# Reading a nanobody's interface with an eL8-family protein

The target is a Lactobacillales protein containing a ribosomal protein eL8/eL30/eS12/Gadd45 domain.

Target sequence: MEQSKKQLNLLGIATRARKLISGEELTIKAIQRHEAKLVIVATDCSDNTKEKLLNKCTYYKVPFDSSFTSDEISIAIGKSRSICAFTEKGFADSYLKLKGTNNMR

The binder is a nanobody, and its starting sequence is: EVQLVESGGGVVQPGGSLRLSCAASKFTFSNNIMSWVRQAPGKGPEWVSRIGFSEGNTYYADSVKGRFTISRDNSKNTLYLQMNSLRPEDTALYYCARWNQNLLEYDSSSQGTLVTVSS

A model of the two together, with the target as the first chain:
């Protein structure tokens, strides 16, 4: 819960640092150009949209996460978006580390 | 912890059919990619099939394409593999596995059910 808030805060920090891109087309291009380090797709995206992004991520070996709604993502980054990606590995790694502590298995 | 329990293995003659099931619990099944993997005696694991979040996003190894069908019922938290036109080379321990898209690796698997195809 608190870790989820930290993950959303990282989206905001990365946005201000210009290390987050957002939007479906820009994210797909970033995946294809090996610029995306972690792709985030809102839980409330359609199954078709999730599958499209997931297939690209799998092919280009980019980590993929779907843990937050479009509203949560949009509030965190300051614009209406359901798809975004970290473009710097440090941010992506920090995000996934927080997710690991929330999802201990 | 994540639980995956498979069933449906057995002995069948060449050309026969079997349907494997994999019951999932203790995780959000619908949010995870699932695969079937097999391991023949004395061999390493071989990926067989993958299904995405929905029933329409399926992929198969060339060796099983056209003969095997992966499916899922998210309301029952169950993954399936329909195996038709079975051949002796399909003999293996079959297990289901959860793909971790954060780590790009399988992080959970069932124990496996033996499928033996022999005359």
């Amino acid at each position: 819960m608190e870790q989820s808030k930290k993950q959303l805060n990282l989206l905001g920090i990365a946005t201000r640092a210009r290390k987050l891109i957002s939007g479906e087309e820009l994210t797909i291009k970033a995946i294809q150009r090996h610029e995306a380090k972690l792709v985030i797709v809102a839980t409330d995206c359609s199954d078709n949209t999730k599958e499209k992004l997931l297939n690209k991520c799998t092919y280009y070996k980019v980590p993929f996460d779907s843990s937050f709604t479009s509203d949560e993502i949009s509030i965190a980054i300051g614009k209406s978006r359901s798809i975004c990606a970290f473009t710097e590995k440090g941010f992506a790694d920090s995000y996934l580390k927080l997710k690991g502590t929330n999802n201990m298995r | 912890e994540v639980q995956l329990v498979e069933s449906g293995g057995g002995v069948v003659q060449p050309g026969g059919s079997l349907r494997l099931s994999c019951a999932a619990s203790k995780f959000t099944f619908s949010n995870n990619i699932m695969s079937w993997v097999r391991q023949a005696p004395g061999k390493g694991p071989e990926w067989v099939s993958r299904i995405g979040f929905s029933e329409g996003n399926t992929y198969y190894a060339d060796s099983v394409k056209g003969r095997f069908t992966i499916s899922r019922d998210n309301s029952k938290n169950t993954l399936y593999l329909q195996m038709n036109s079975l051949r002796p080379e399909d003999t293996a321990l079959y297990y289901c596995a959860r793909w971790n898209q954060n780590l790009l690796e399988y992080d959970s698997s069932s124990q496996g059910t033996l499928v033996t195809v022999s005359s």

The site on the target includes a helix face (D47, K50, E51, L54, N55, T58), the loop from K61 to D65, and the C-terminal stretch from L96 to R105. Numbering is sequential along each chain and follows no antibody scheme.

Every structure and change in binding here is predicted, not measured. Each design modifies the best one so far, the incumbent, and is compared with it.

## The CDR2 and CDR3 contacts

Claim: the F53H variant and the starting nanobody bind the target about equally. True or false?

Prediction: False; the variant binds far worse. Binder F53 lies against target K50, E51, L54 and F64, while the histidine design cannot be placed reliably. This patch probably prefers a nonpolar partner.

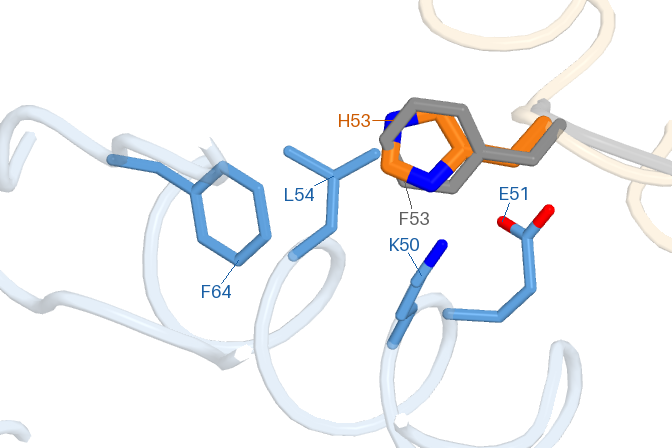
F53H overlaid on the earlier pose, with the old side chain gray, the new one orange, and target K50, E51, L54 and F64 blue. Throughout, dashed lines are the polar contacts of just the one model drawn; the text counts only contacts that most of the models share.

Does the L104I variant hold on to the target more tightly?

Prediction: Seemingly not; its grip loosens sharply. Binder L104 nestles against target K61, V62 and P63, and isoleucine yields no dependable pose. The two side chains are isomers, so shape may matter here.

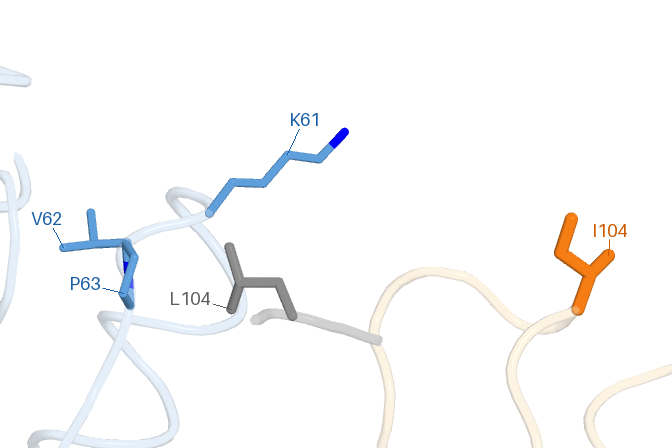
L104I overlaid on the earlier pose, beside target K61, V62 and P63.

Would you expect Q101P to destabilise the binder–target complex?

Prediction: No, the complex is likely stabilised, and this design becomes the incumbent. Proline keeps glutamine's packing and backbone hydrogen bond with target F64. The pose shifts, and binder N102 gains its own backbone-to-backbone bond with F64. Proline may hold CDR3 in a shape suited to this pairing.

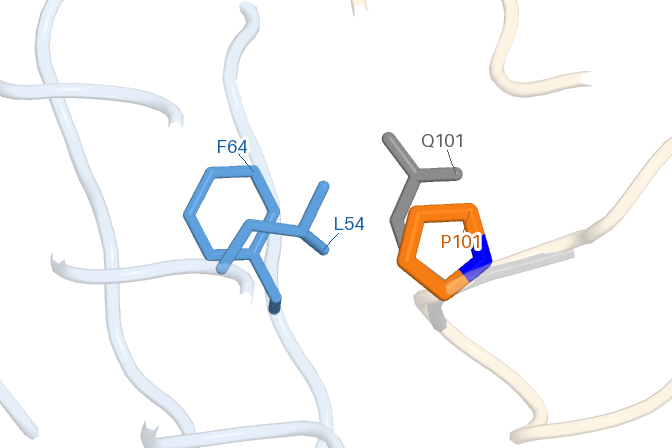
Q101P beside target L54 and F64.

Claim: S54R/N57I binds about as well as the incumbent. True or false?

Prediction: False; it binds worse. In the incumbent, binder S54 grazes target D47 and binder N57 rests on target E51. Arginine might seem to suit these acidic neighbours, but no trustworthy pose emerges, and neither substitution can be blamed alone.

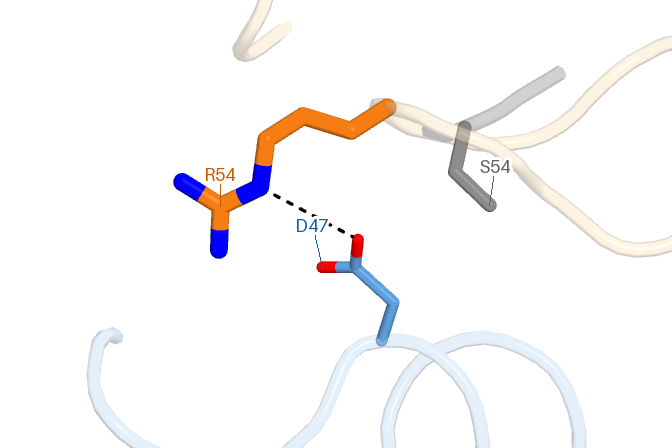
S54R, from S54R/N57I, near target D47.

Does L104D give the nanobody a tighter hold?

Prediction: Seemingly not; the hold is much weaker. The variant's placement is uncertain. Aspartate could in principle pair with target K61, but a short, charged group probably cannot replace leucine's packing against K61, V62 and P63.

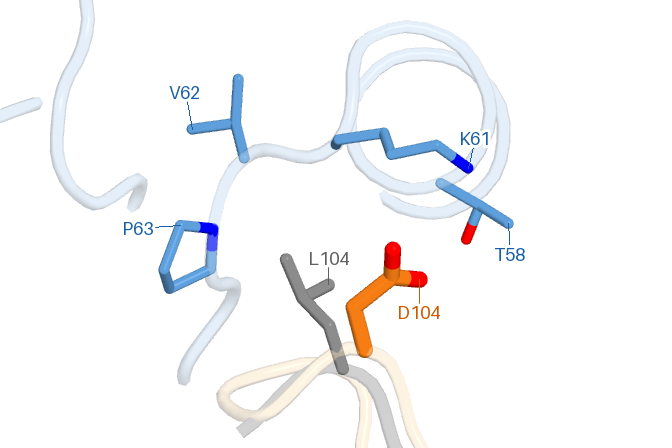
L104D overlaid on the earlier pose, with target T58, K61, V62 and P63.

Would you expect L104W to destabilise the complex?

Prediction: Yes, it is likely destabilised severely. Tryptophan is hydrophobic too, yet gives no convincing pose. Its double ring may be too large for leucine's place against target K61, V62 and P63.

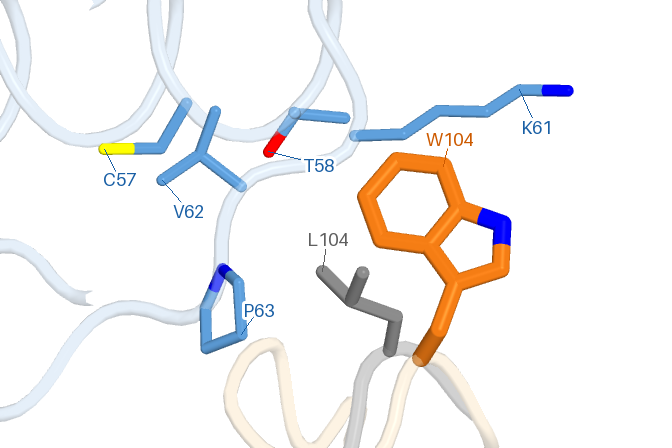
L104W with target C57, T58, K61, V62 and P63.

Claim: N102Y and the incumbent bind about equally. True or false?

Prediction: False; the variant binds worse. Tyrosine keeps the backbone pairing with target F64 and adds hydrogen bonds to the backbone of target Y95 and L96. However, it gives up asparagine's other bond to F64 and its bond to target D65, which may be worth more.

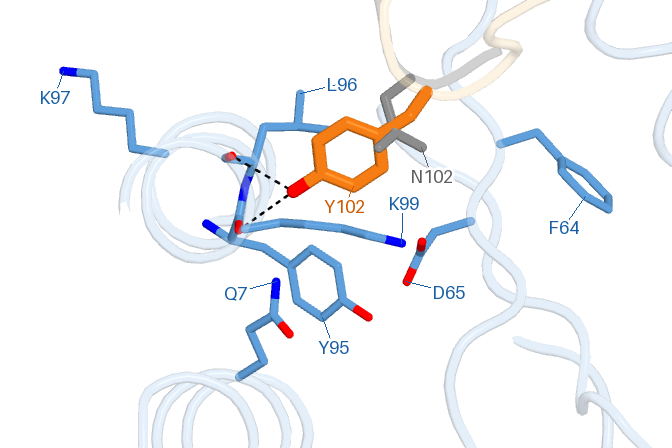
N102Y among target F64, D65, Y95, L96 and K99.

Does the S54H variant grip the target more tightly?

Prediction: Seemingly not; its grip stays similar. Histidine lies against target D47, which serine only brushes, but the added contact brings no evident benefit. The incumbent keeps S54.

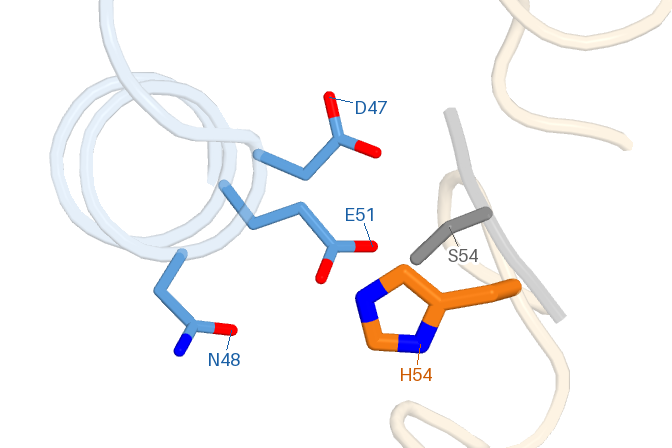
S54H near target D47, N48 and E51.

Would you expect P101I/L104V to make the complex less stable?

Prediction: Yes, likely much less stable. Both binder positions meet the target loop, P101 at F64 and L104 at K61 to P63. Without a reliable pose, and with two substitutions at once, this design cannot show which is responsible.

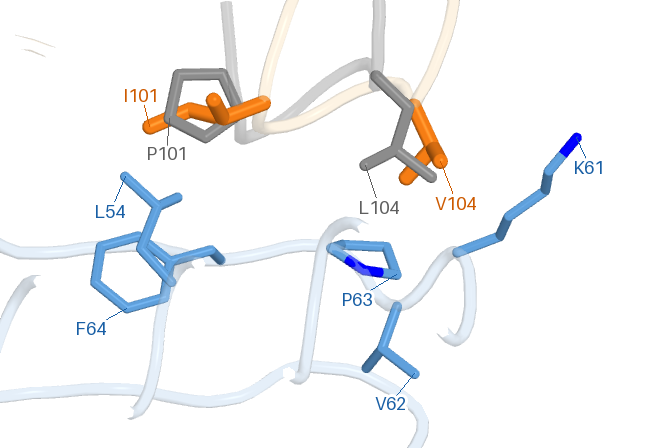
P101I/L104V with target L54 and K61 to F64.

## The target helix and its adjoining loop

Claim: I33W leaves binding about where it is. True or false?

Prediction: False; the variant binds better and becomes the incumbent. Binder I33 touches only target L54. In a shifted pose, tryptophan spreads across target E51, L54, N55 and T58 and hydrogen-bonds to E51. A broad ring with an NH donor appears to suit this partly polar helix face.

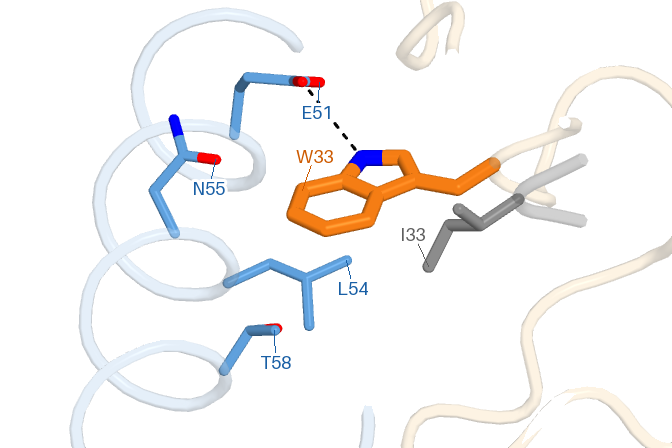
I33W beside target E51, L54, N55 and T58.

Does the R50Y variant hold the target more firmly?

Prediction: Seemingly not; its grip loosens greatly. Binder R50 only skims target N55, and tyrosine makes no lasting contact. So small a change in contacts does not explain the loss.

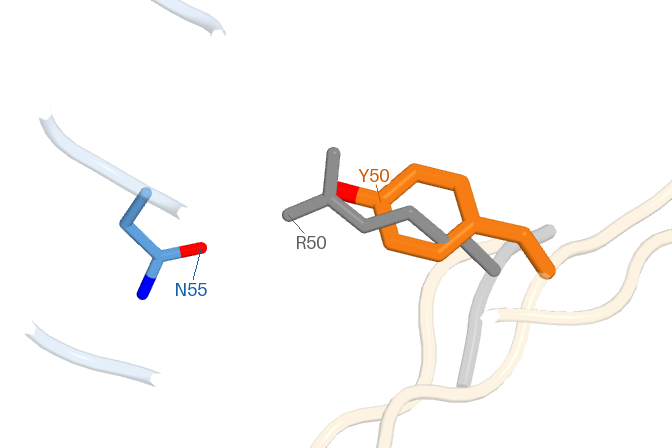
R50Y near target N55.

Would you expect G52V/L104V to destabilise the complex?

Prediction: Yes, likely by a wide margin. Binder V52 presses on target E51, which glycine hardly reaches. E51 loses its hydrogen bonds with binder W33 and F53, gaining one with binder Y59. Meanwhile, V104 keeps target K61 and P63 but loses V62. The rearrangement around E51 is one plausible cause.

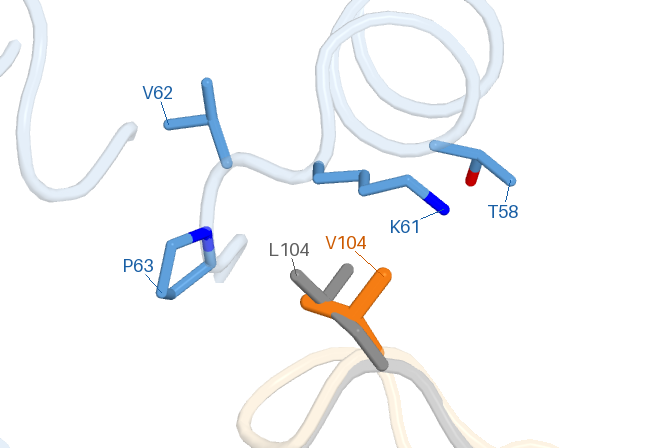
L104V, from G52V/L104V, with target T58, K61, V62 and P63.

Claim: W33Y/N102I and the incumbent bind about equally. True or false?

Prediction: True, about equally, so the incumbent stays. Y33 covers target E51 and L54 and hydrogen-bonds to N55 instead of E51. I102 still touches target K99 but lacks asparagine's bonds to F64 and D65, while binder P101 gains contact with target L54. The substitutions may each be neutral, or may offset one another.

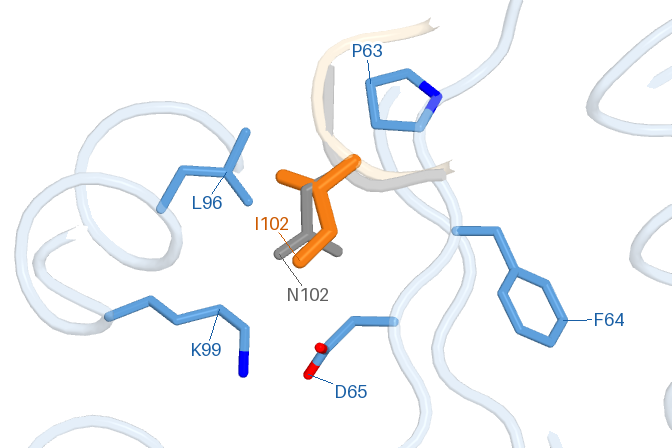
N102I, from W33Y/N102I, among target P63, F64, D65, L96 and K99.

Does L104V alone tighten the nanobody's hold?

Prediction: Seemingly not; the hold stays similar, and L104 is retained. Valine touches target K61 and P63 without V62, and binder R50 gains a hydrogen bond to target N55. This implicates G52V in the G52V/L104V loss. It also casts suspicion on P101I in P101I/L104V, though that pair belongs to an earlier incumbent.

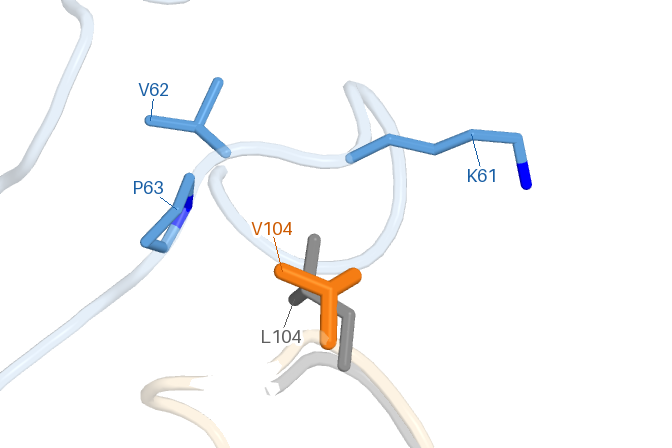
L104V beside target K61, V62 and P63.

## In and around CDR1 and CDR2

Would you expect N32Y to destabilise the complex?

Prediction: No, it is likely stabilised, and Y32 joins the incumbent. Neither residue makes steady contact with the target in this comparison, although binder P101 gains packing against target L54. Any benefit is probably indirect, perhaps through the shape of the binder's loops.

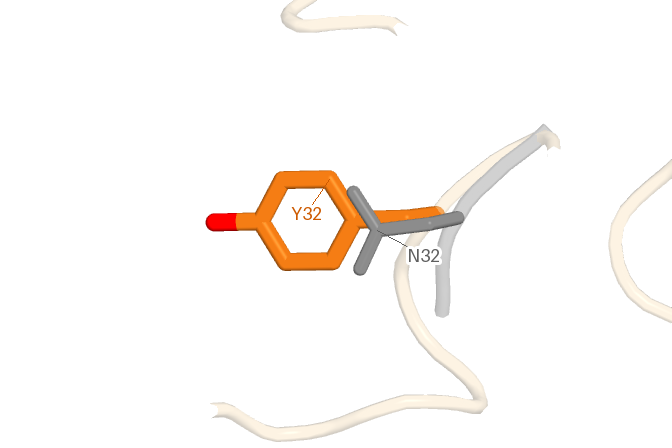
N32Y, with no target residue close enough to draw.

Claim: the W33R variant binds about as well as the incumbent. True or false?

Prediction: False; it binds far worse. Arginine forms a salt bridge with target E51, hydrogen-bonds to N55 and T58, and still touches L54. Yet tryptophan's broad packing is gone, and binder W99 and P101 lose target T58 and L54 respectively. The new polar bonds, and a new contact between binder S54 and target D47, apparently cannot compensate.

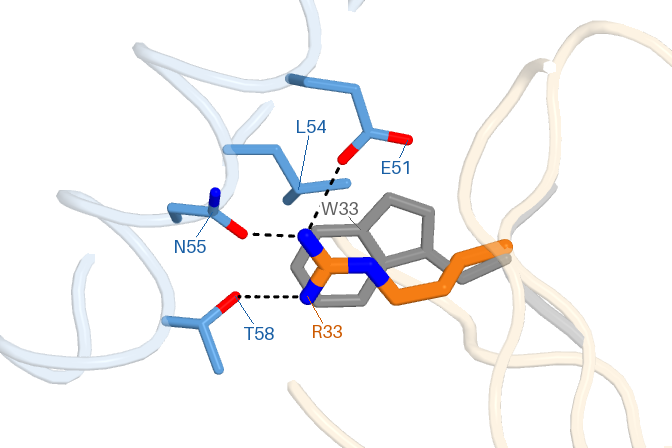
W33R beside target E51, L54, N55 and T58.

Does the T28S/F53L variant hold on more tightly?

Prediction: Seemingly yes, and it becomes the incumbent. L53 keeps the packing against target K50 and L54 and the backbone hydrogen bond to E51, though neither it nor binder W33 now packs against E51. The pose shifts and engages the target's tail: binder S28 bonds to the backbone of R105, whereas T28 has no stable contact. Binder N31 also bonds to that backbone, binder Y32 to the backbone of target M104, and binder R98 to target N103. These bonds may explain the gain, but neither substitution can take sole credit.

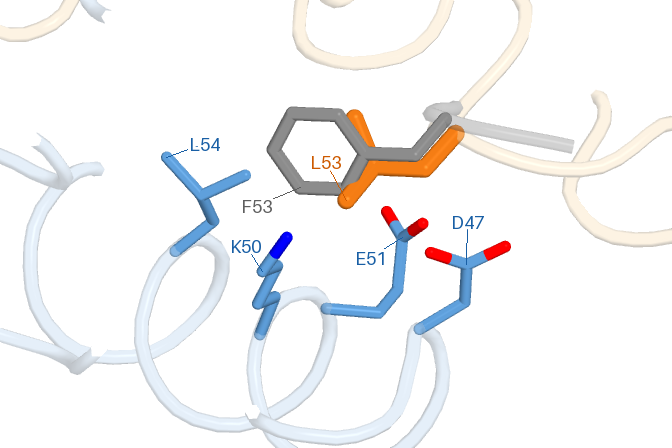
F53L, from T28S/F53L, with target D47, K50, E51 and L54.

Would you expect G52K to make the complex less stable?

Prediction: No, stability likely stays the same, and G52 remains. Lysine lies along target E51 and hydrogen-bonds to target N55, while binder N57 loses its contact with E51. Size alone therefore seems not to be valine's problem here; its branching close to the backbone may be.

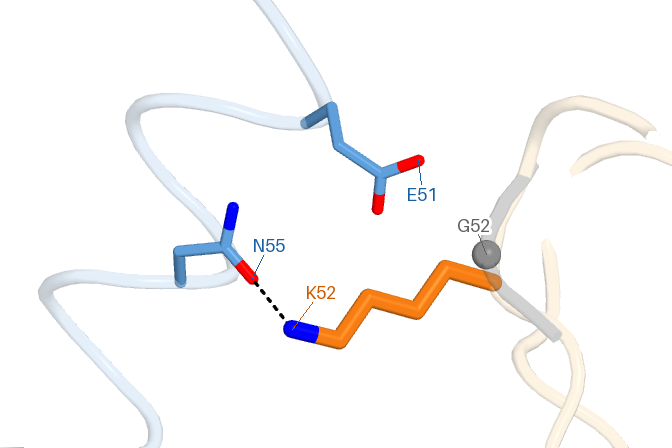
G52K beside target E51 and N55.

## The interface as a whole

The best design carries T28S/N32Y/I33W/F53L/Q101P. It is predicted to bind far better than the starting nanobody, with a confidently modelled interface.

Its sequence is: EVQLVESGGGVVQPGGSLRLSCAASKFSFSNYWMSWVRQAPGKGPEWVSRIGLSEGNTYYADSVKGRFTISRDNSKNTLYLQMNSLRPEDTALYYCARWNPNLLEYDSSSQGTLVTVSS

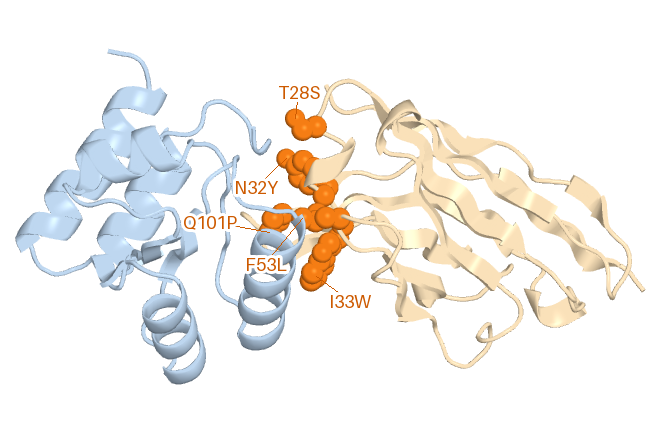
The whole final complex, with the target pale blue, the binder pale orange, and side chains that differ from the start as orange spheres.

Against the target helix, the predictions favour a broad aromatic at binder position 33, with tryptophan best supported, and a nonpolar leucine or phenylalanine at 53. Binder position 50 is best left as arginine, while 52 accepts glycine or lysine.

Along the target loop, they favour binder P101 and N102, which pair with the backbone of target F64, with the asparagine also bonding to D65. Binder position 104 suits leucine, and tolerates valine in a design carrying W33. At the target's tail, the favoured pose uses hydrogen bonds from binder S28, N31, Y32 and R98.

The predictions argue against arginine at binder position 33, tyrosine at 50 or 102, histidine at 53, and isoleucine, aspartate or tryptophan at 104. They also disfavour S54R/N57I as a pair, probably valine at 52, and possibly isoleucine at 101. Overall, they favour adding contacts only where broad packing on the helix and pairing with the loop are preserved.